The target was a DUF2750 domain-containing protein from Vibrio, possibly a single domain of it: MSKLTSDVEQNLALFIQETKASELVWGLKNDEGWLACDSTEFENSEVMPFWSSEEEAKTHNVEEWADFEVLHIPLDIFVEDWLLTLAEDGVLIGANWNAQLDGKEIEPSDVAKLYLK

The starting design was a 70-residue minibinder: SAEEALGPEPGEELVEEFEEDGVYYFVLQIRMLSGELRRFRQRSKSYSWALLRAAKVLKVQRRRLAEEAQ

Computed backbone of the complex, before any changes:
Amino acid sequence: MSKLTSDVEQNLALFIQETKASELVWGLKNDEGWLACDSTEFENSEVMPFWSSEEEAKTHNVEEWADFEVLHIPLDIFVEDWLLTLAEDGVLIGANWNAQLDGKEIEPSDVAKLYLK
Amino acid sequence: SAEEALGPEPGEELVEEFEEDGVYYFVLQIRMLSGELRRFRQRSKSYSWALLRAAKVLKVQRRRLAEEAQ
Repeated sequence: MSKLTSDVEQNLALFIQETKASELVWGLKNDEGWLACDSTEFENSEVMPFWSSEEEAKTHNVEEWADFEVLHIPLDIFVEDWLLTLAEDGVLIGANWNAQLDGKEIEPSDVAKLYLK
Repeated sequence: SAEEALGPEPGEELVEEFEEDGVYYFVLQIRMLSGELRRFRQRSKSYSWALLRAAKVLKVQRRRLAEEAQ
């Protein structure tokens, strides 16, 4: 069952906590690549959503995203490689978006800072 | 219609709606407090998803504008 709520800051905290514990970050990928969406907060920006558990990612592997596969990335690769690459490409991070797709859209550098705490 | 479902308010406009290569596009134009017009595109292979995301743009931007006006 989903642990995510309408409190997007709490969901972000859960994202950091659980990815540190499991050392895994979960996302959706298909033949064309990893899922990216247009930002709702910023012009001309894309956001790539990630979840802190397989279960949460699977709640989104339905309907419009049914042709994606739930996959994970090792946390060290996510922090050391992905955040840098996405920052260079100007792509934001969506962390633990809930079932209503409410959630933070965060600069990769700001996400990296949260792991240094 | 998409416009009826979205329910744009004063300062908000659905300025483009089209399909290209199996992808649905909605472009919203929103007036900022400065008077500047900004455009937010939402696209997806799913019509319902693209529309849902377009509606979320309106919700998000209304919140941000309300916070800026304080």

The site on the target was acidic and mostly made of loops: D38 to E43, E63 to W65 and Q100 to D102, along with E46 on a strand. The binder met it with strand 3 and helix 2. All structures and binding effects here were inferred by computation, and none was observed experimentally. Each step was compared with the reference, the best design up to that point.

## Step 1

Following R39V/F40L in strand 3, the target was predicted to be bound better than by the starting design. V39 kept the backbone hydrogen bond to target E43, which needs no particular side chain. L40 lay against target F42 and E43 as the phenylalanine had, and binder R64 gained contact with target E41. Valine favors strands and may have steadied this one, though neither substitution was tested alone. The variant became the reference.

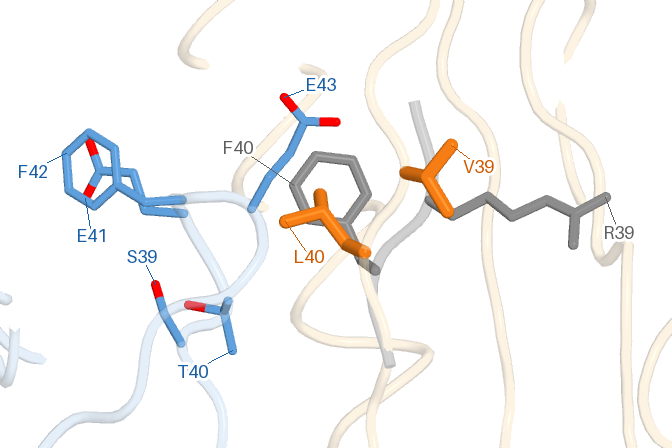
R39V and F40L beside target S39 to E43, with old side chains gray, new ones orange and target residues blue. Here and below, any dashes link polar atoms that lie close in one sampled model; the text goes by what most predictions agree on, which may be fewer bonds.

## Step 2

The binder bearing Q42K/R63K was predicted to engage the target far less tightly than the reference did. In strand 3, K42 formed a salt bridge with target D38 but gave up the glutamine's hydrogen bond to the target S39 backbone. In helix 2, K63 lost the arginine's salt bridge with target E41. The binder adopted a different pose, and the new charge pair apparently did not make up for the losses.

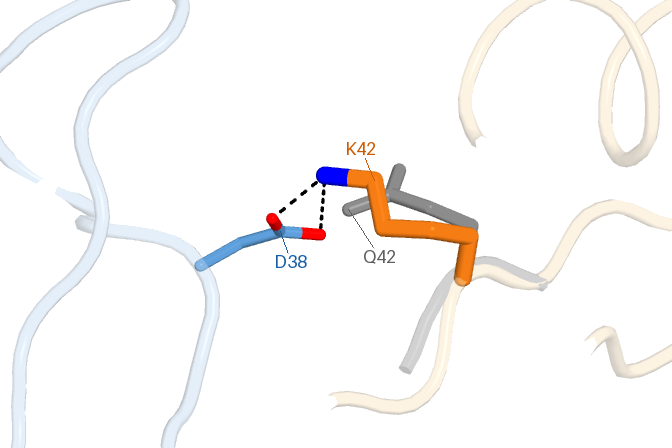
Q42K near target D38, with the two binders superposed.

## Step 3

R38I/V60Y, compared with the reference, was predicted to reduce affinity sharply. Binder R38 had rested on target E43, and V60, in helix 2, on target T40 and E41. No reliable pose emerged for the variant. Isoleucine removed a positive charge beside a glutamate, and tyrosine may have been too bulky for the valine's place.

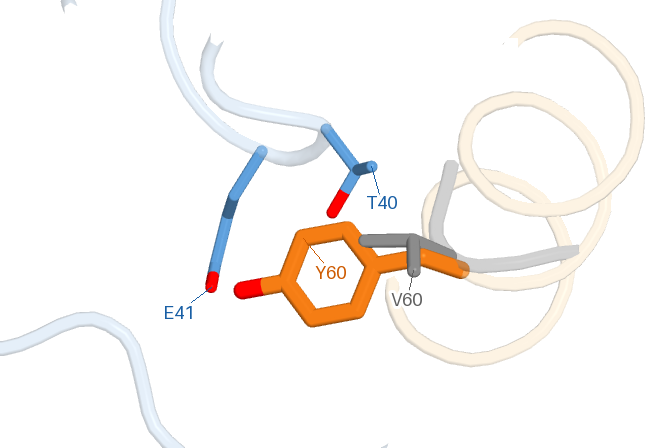
V60Y overlaid beside target T40 and E41.

## Step 4

With L37N/R38L/R64P, predicted binding fell far below that of the reference, and the binder could not be placed with confidence. L37 had only grazed target E43, but R38 had lain against it. R64 had touched target F42 and held target E41 through both a salt bridge and a hydrogen bond to its backbone. Proline could supply neither bond and may also have distorted helix 2.

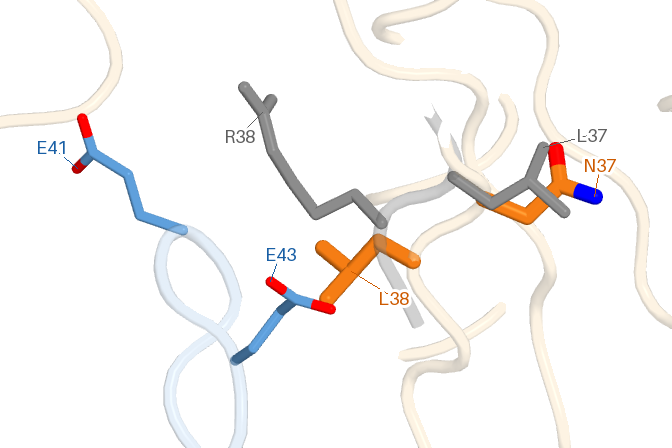
L37N and R38L overlaid near target E41 and E43.

## Step 5

The binder bearing R41M/K59E was expected to engage the target more tightly than the reference did. In strand 3, M41 replaced a salt bridge to target D38 with packing against the same residue. In helix 2, K59 had scarcely reached target D102, and E59 now put a like charge near it. Binder K56 also lost contact with target L101, and binder R64 with target F42. These contacts did not explain the gain, but they suggested that the salt bridge from position 41 was dispensable. Both substitutions were carried forward.

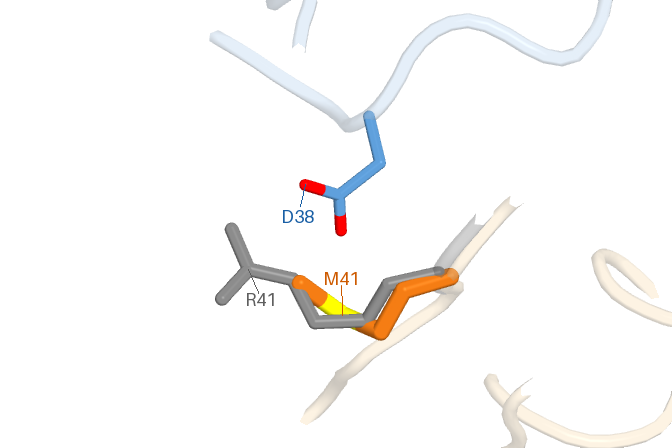
R41M beside target D38.

## Step 6

R38Y/R53A was predicted to weaken binding greatly relative to the reference, and left the pose uncertain. Binder R38 again lost its charge next to target E43. In helix 2, R53 had donated a hydrogen bond to the target D38 backbone, and alanine was probably too short to offer any contact in its place.

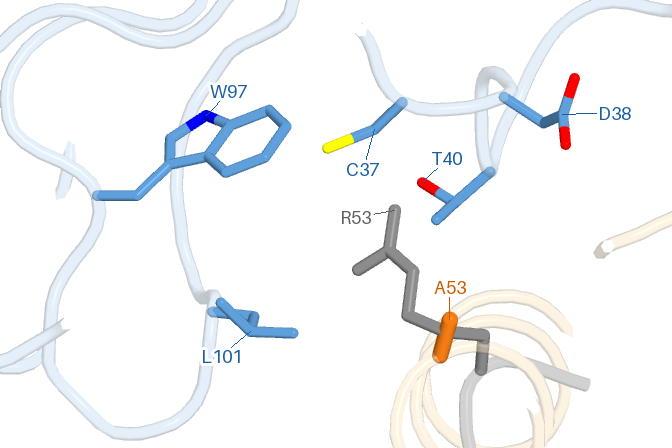
R53A among target C37, D38, T40, W97 and L101.

## Step 7

Following K45Y/K56I/V57P, the modelled binding was far worse than the reference's, with no dependable pose. K45, in a binder loop, had formed a salt bridge with target E32. K56 had tied helix 2 to the target by packing on T40, hydrogen bonding to the Q100 backbone and pairing with D102. Isoleucine could make neither polar interaction, and proline in place of V57, which also touched target T40, probably disrupted the helix.

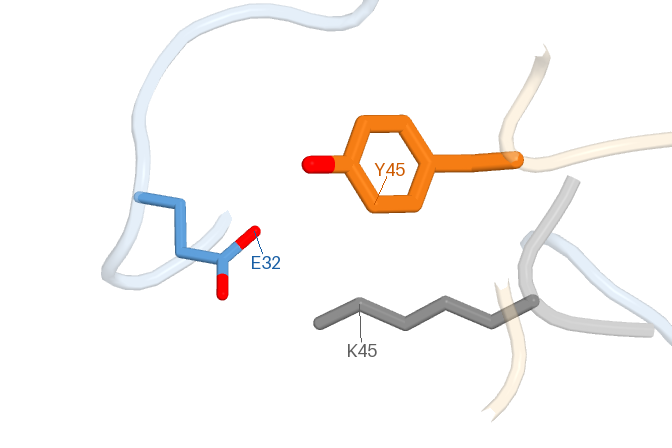
K45Y overlaid near target E32.

## Step 8

The binder bearing L40N/R53K was predicted to hold the target much less tightly than the reference did. It took up another pose, in which N40 hydrogen bonded to target E46 instead of packing against target F42 and E43. K53 made no lasting contact. Losing the hydrophobic side chain at position 40 may have unseated strand 3, although the lysine could also have contributed.

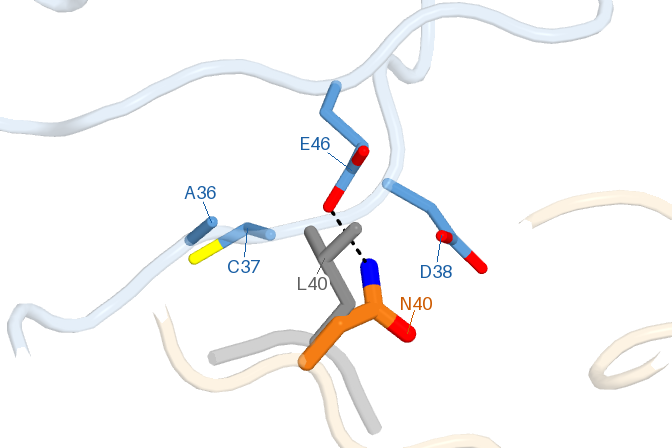
L40N near target A36, C37, D38 and E46, with the two binders superposed.

## Step 9

L40W/Q61R, compared with the reference, was computed to cause a large loss of affinity, and no pose was well supported. Position 40 had accommodated phenylalanine and leucine against target F42 and E43, but tryptophan may have been too large. In helix 2, Q61 had hydrogen bonded to the backbone of target T40 and E41, a geometry that the longer arginine might not have reproduced.

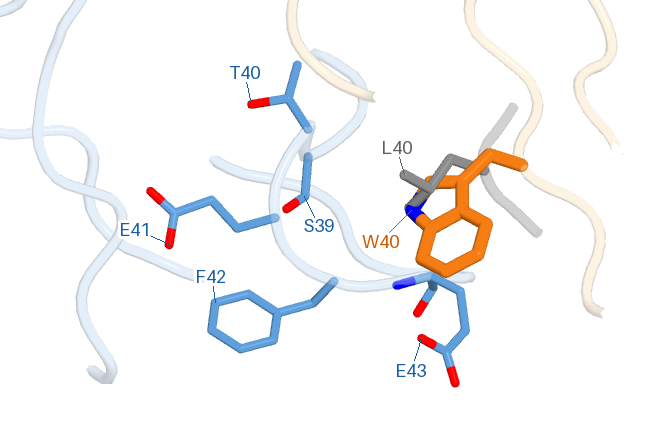
L40W beside target S39 to E43.

## Step 10

After R43Y/W49L/Q61E, the target was expected to be bound far more weakly than by the reference. The model gave no trustworthy placement. Binder R43 had formed salt bridges with target D38 and E46, which tyrosine could not do. W49, in helix 2, had spread across target E64, W65 and L101, more surface than leucine was likely to cover. E61 lacked the amide with which glutamine donates hydrogen bonds, and brought negative charge to an acidic loop.

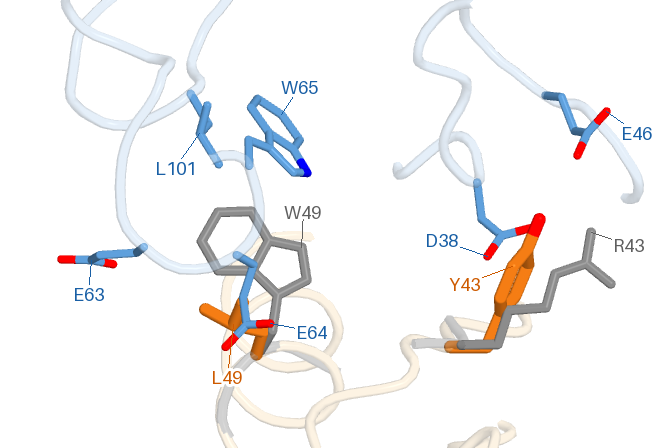
R43Y and W49L overlaid near target D38, E46, E64, W65 and L101.

## Step 11

The binder bearing K56R/R64H in helix 2 was predicted to engage the target far less tightly than the reference did. R56 kept the salt bridge to target D102 and packed against it, but lost the lysine's contact with target T40 and its hydrogen bond to the target Q100 backbone. H64 still touched target E41 but no longer bonded to its backbone. Keeping the charge at position 56 was not enough in this pair, perhaps because the backbone bonds depended on exact side-chain shape.

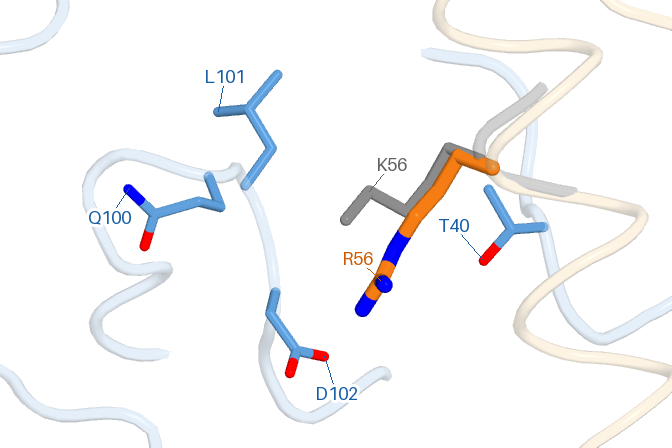
K56R among target T40, Q100, L101 and D102.

## Step 12

V39H/S46R was predicted to lower affinity steeply from that of the reference, leaving the binder's position unresolved. Position 39 had bonded to target E43 through its backbone, with either arginine or valine, so histidine posed no obvious conflict. S46, in a binder loop, had sat against target E64 and hydrogen bonded to it. Arginine suited that residue's charge but may not have fitted the space.

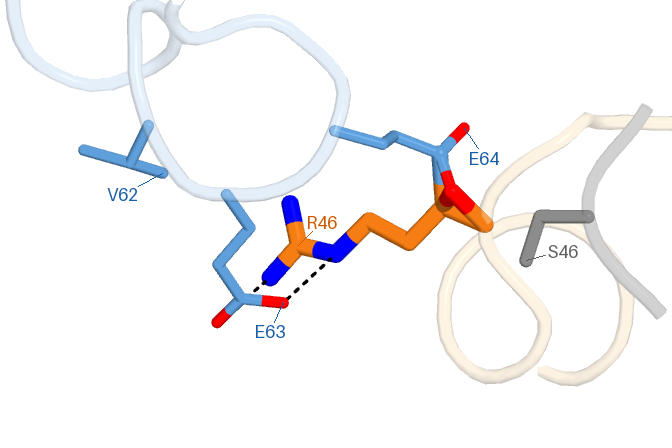
S46R beside target V62, E63 and E64.

## Step 13

Following R43P/R64L, computed binding was much worse than with the reference. P43 lost the salt bridges to target D38 and E46 and the backbone hydrogen bond to D38, which it now only brushed. L64 lost the hydrogen bond to target E41 and hardly reached it. Elsewhere, binder L40 came away from target F42 and E43, binder K45 lost its pairing with target E32, and binder E36 approached the like charge of target E43. Proline, which lacks a backbone NH, may have loosened the whole strand.

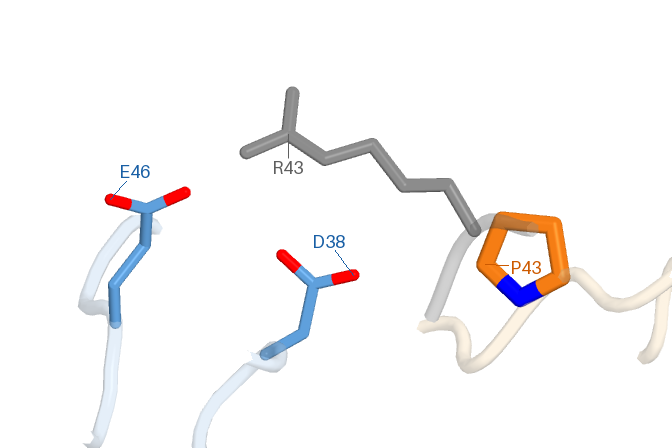
R43P near target D38 and E46.

## Step 14

The binder bearing R38M/L40A/R43K, all in strand 3, was expected to bind far less tightly than the reference, and had no convincing pose. M38 removed the charge beside target E43, and A40 left little side chain to meet target F42. K43 stayed positive, but lysine may have been less able than arginine's broad guanidinium group to span target D38 and E46.

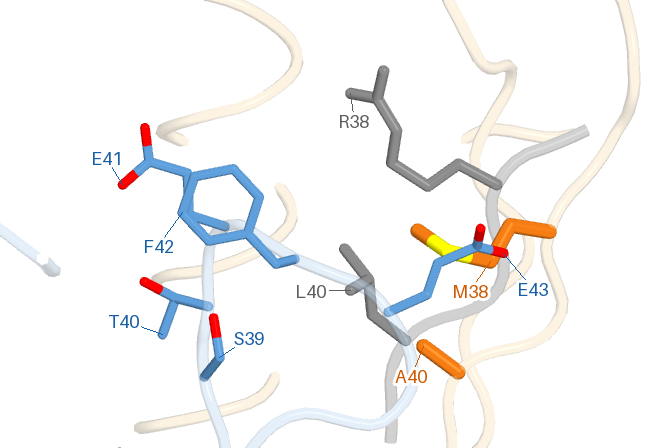
R38M and L40A overlaid beside target S39 to E43.

## Step 15

Q42M/R53H, compared with the reference, was predicted to reduce affinity greatly, and the pose could not be settled. Binder Q42 had hydrogen bonded to the backbone of target D38 and S39, which a methionine side chain could not replicate. H53 may have been too short or rigid to replace the arginine's bond to target D38 with another useful contact.

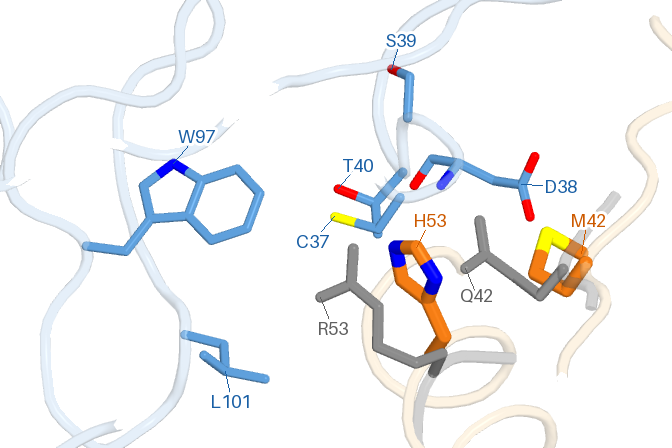
Q42M and R53H overlaid near target D38, S39, T40, W97 and L101.

## Step 16

With E19V/R53M/L65I, the target was predicted to be bound better than by the reference. Neither position 19, in strand 1, nor position 65, in helix 2, had steady contact with the target before or after. M53 gave up the hydrogen bond to target D38 and packed against target L101. Binder R63 gained a salt bridge with target D102, while binder K45 lost its own with target E32. Methionine's flexible, nonpolar chain may have suited L101 better than alanine, lysine or histidine, but all four were tried alongside other substitutions. The variant became the reference.

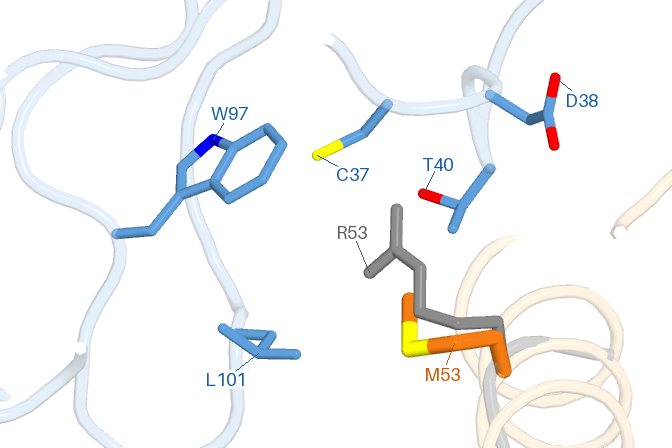
R53M among target C37, D38, T40, W97 and L101.

## The resulting design

The best design overall carried E19V/R39V/F40L/R41M/R53M/K59E/L65I. Its predicted binding was far better than that of the start, and its interface was modelled with confidence.

Its sequence was: SAEEALGPEPGEELVEEFVEDGVYYFVLQIRMLSGELRVLMQRSKSYSWALLMAAKVLEVQRRRIAEEAQ

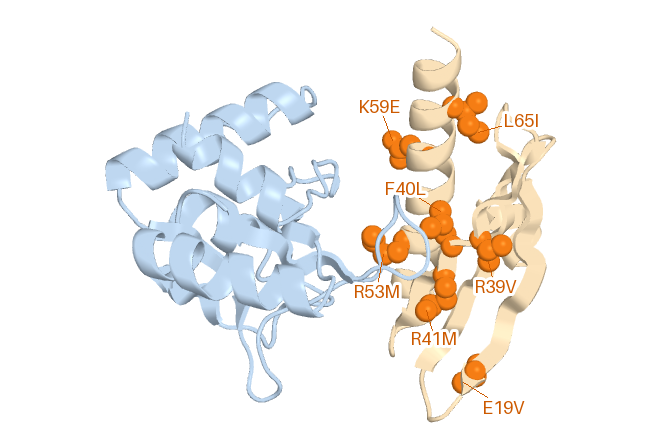
The final complex, with the target pale blue, the binder pale orange and side chains that differ from the start as orange spheres.

The predictions favored a binder that gripped the target's D38 to E43 loop with both strand and helix, although no substitution was tested singly. In strand 3, they favored backbone hydrogen bonds from positions 39 and 43, arginine at 38 beside target E43, and arginine at 43 between target D38 and E46. Position 40 suited a medium-sized hydrophobic residue against target F42, and position 42 a glutamine bonded to the target backbone.

In helix 2, they favored W49 across target E64, W65 and L101, K56 reaching target Q100 and D102, and compact valines at 57 and 60 against target T40. Q61 and R64 supplied further hydrogen bonds to the target backbone around E41.

Despite the acidic site, not every positive charge was needed: improved designs carried valine at 39 and methionine at 41 and 53. The predictions argued against prolines in the contacting strand or helix, added bulk at 46 or 60, and very small, very large or polar residues at 40. They also disfavored replacing the side chains at 42, 56, 61 and 64 that bonded to the target backbone, even when the substitution looked conservative.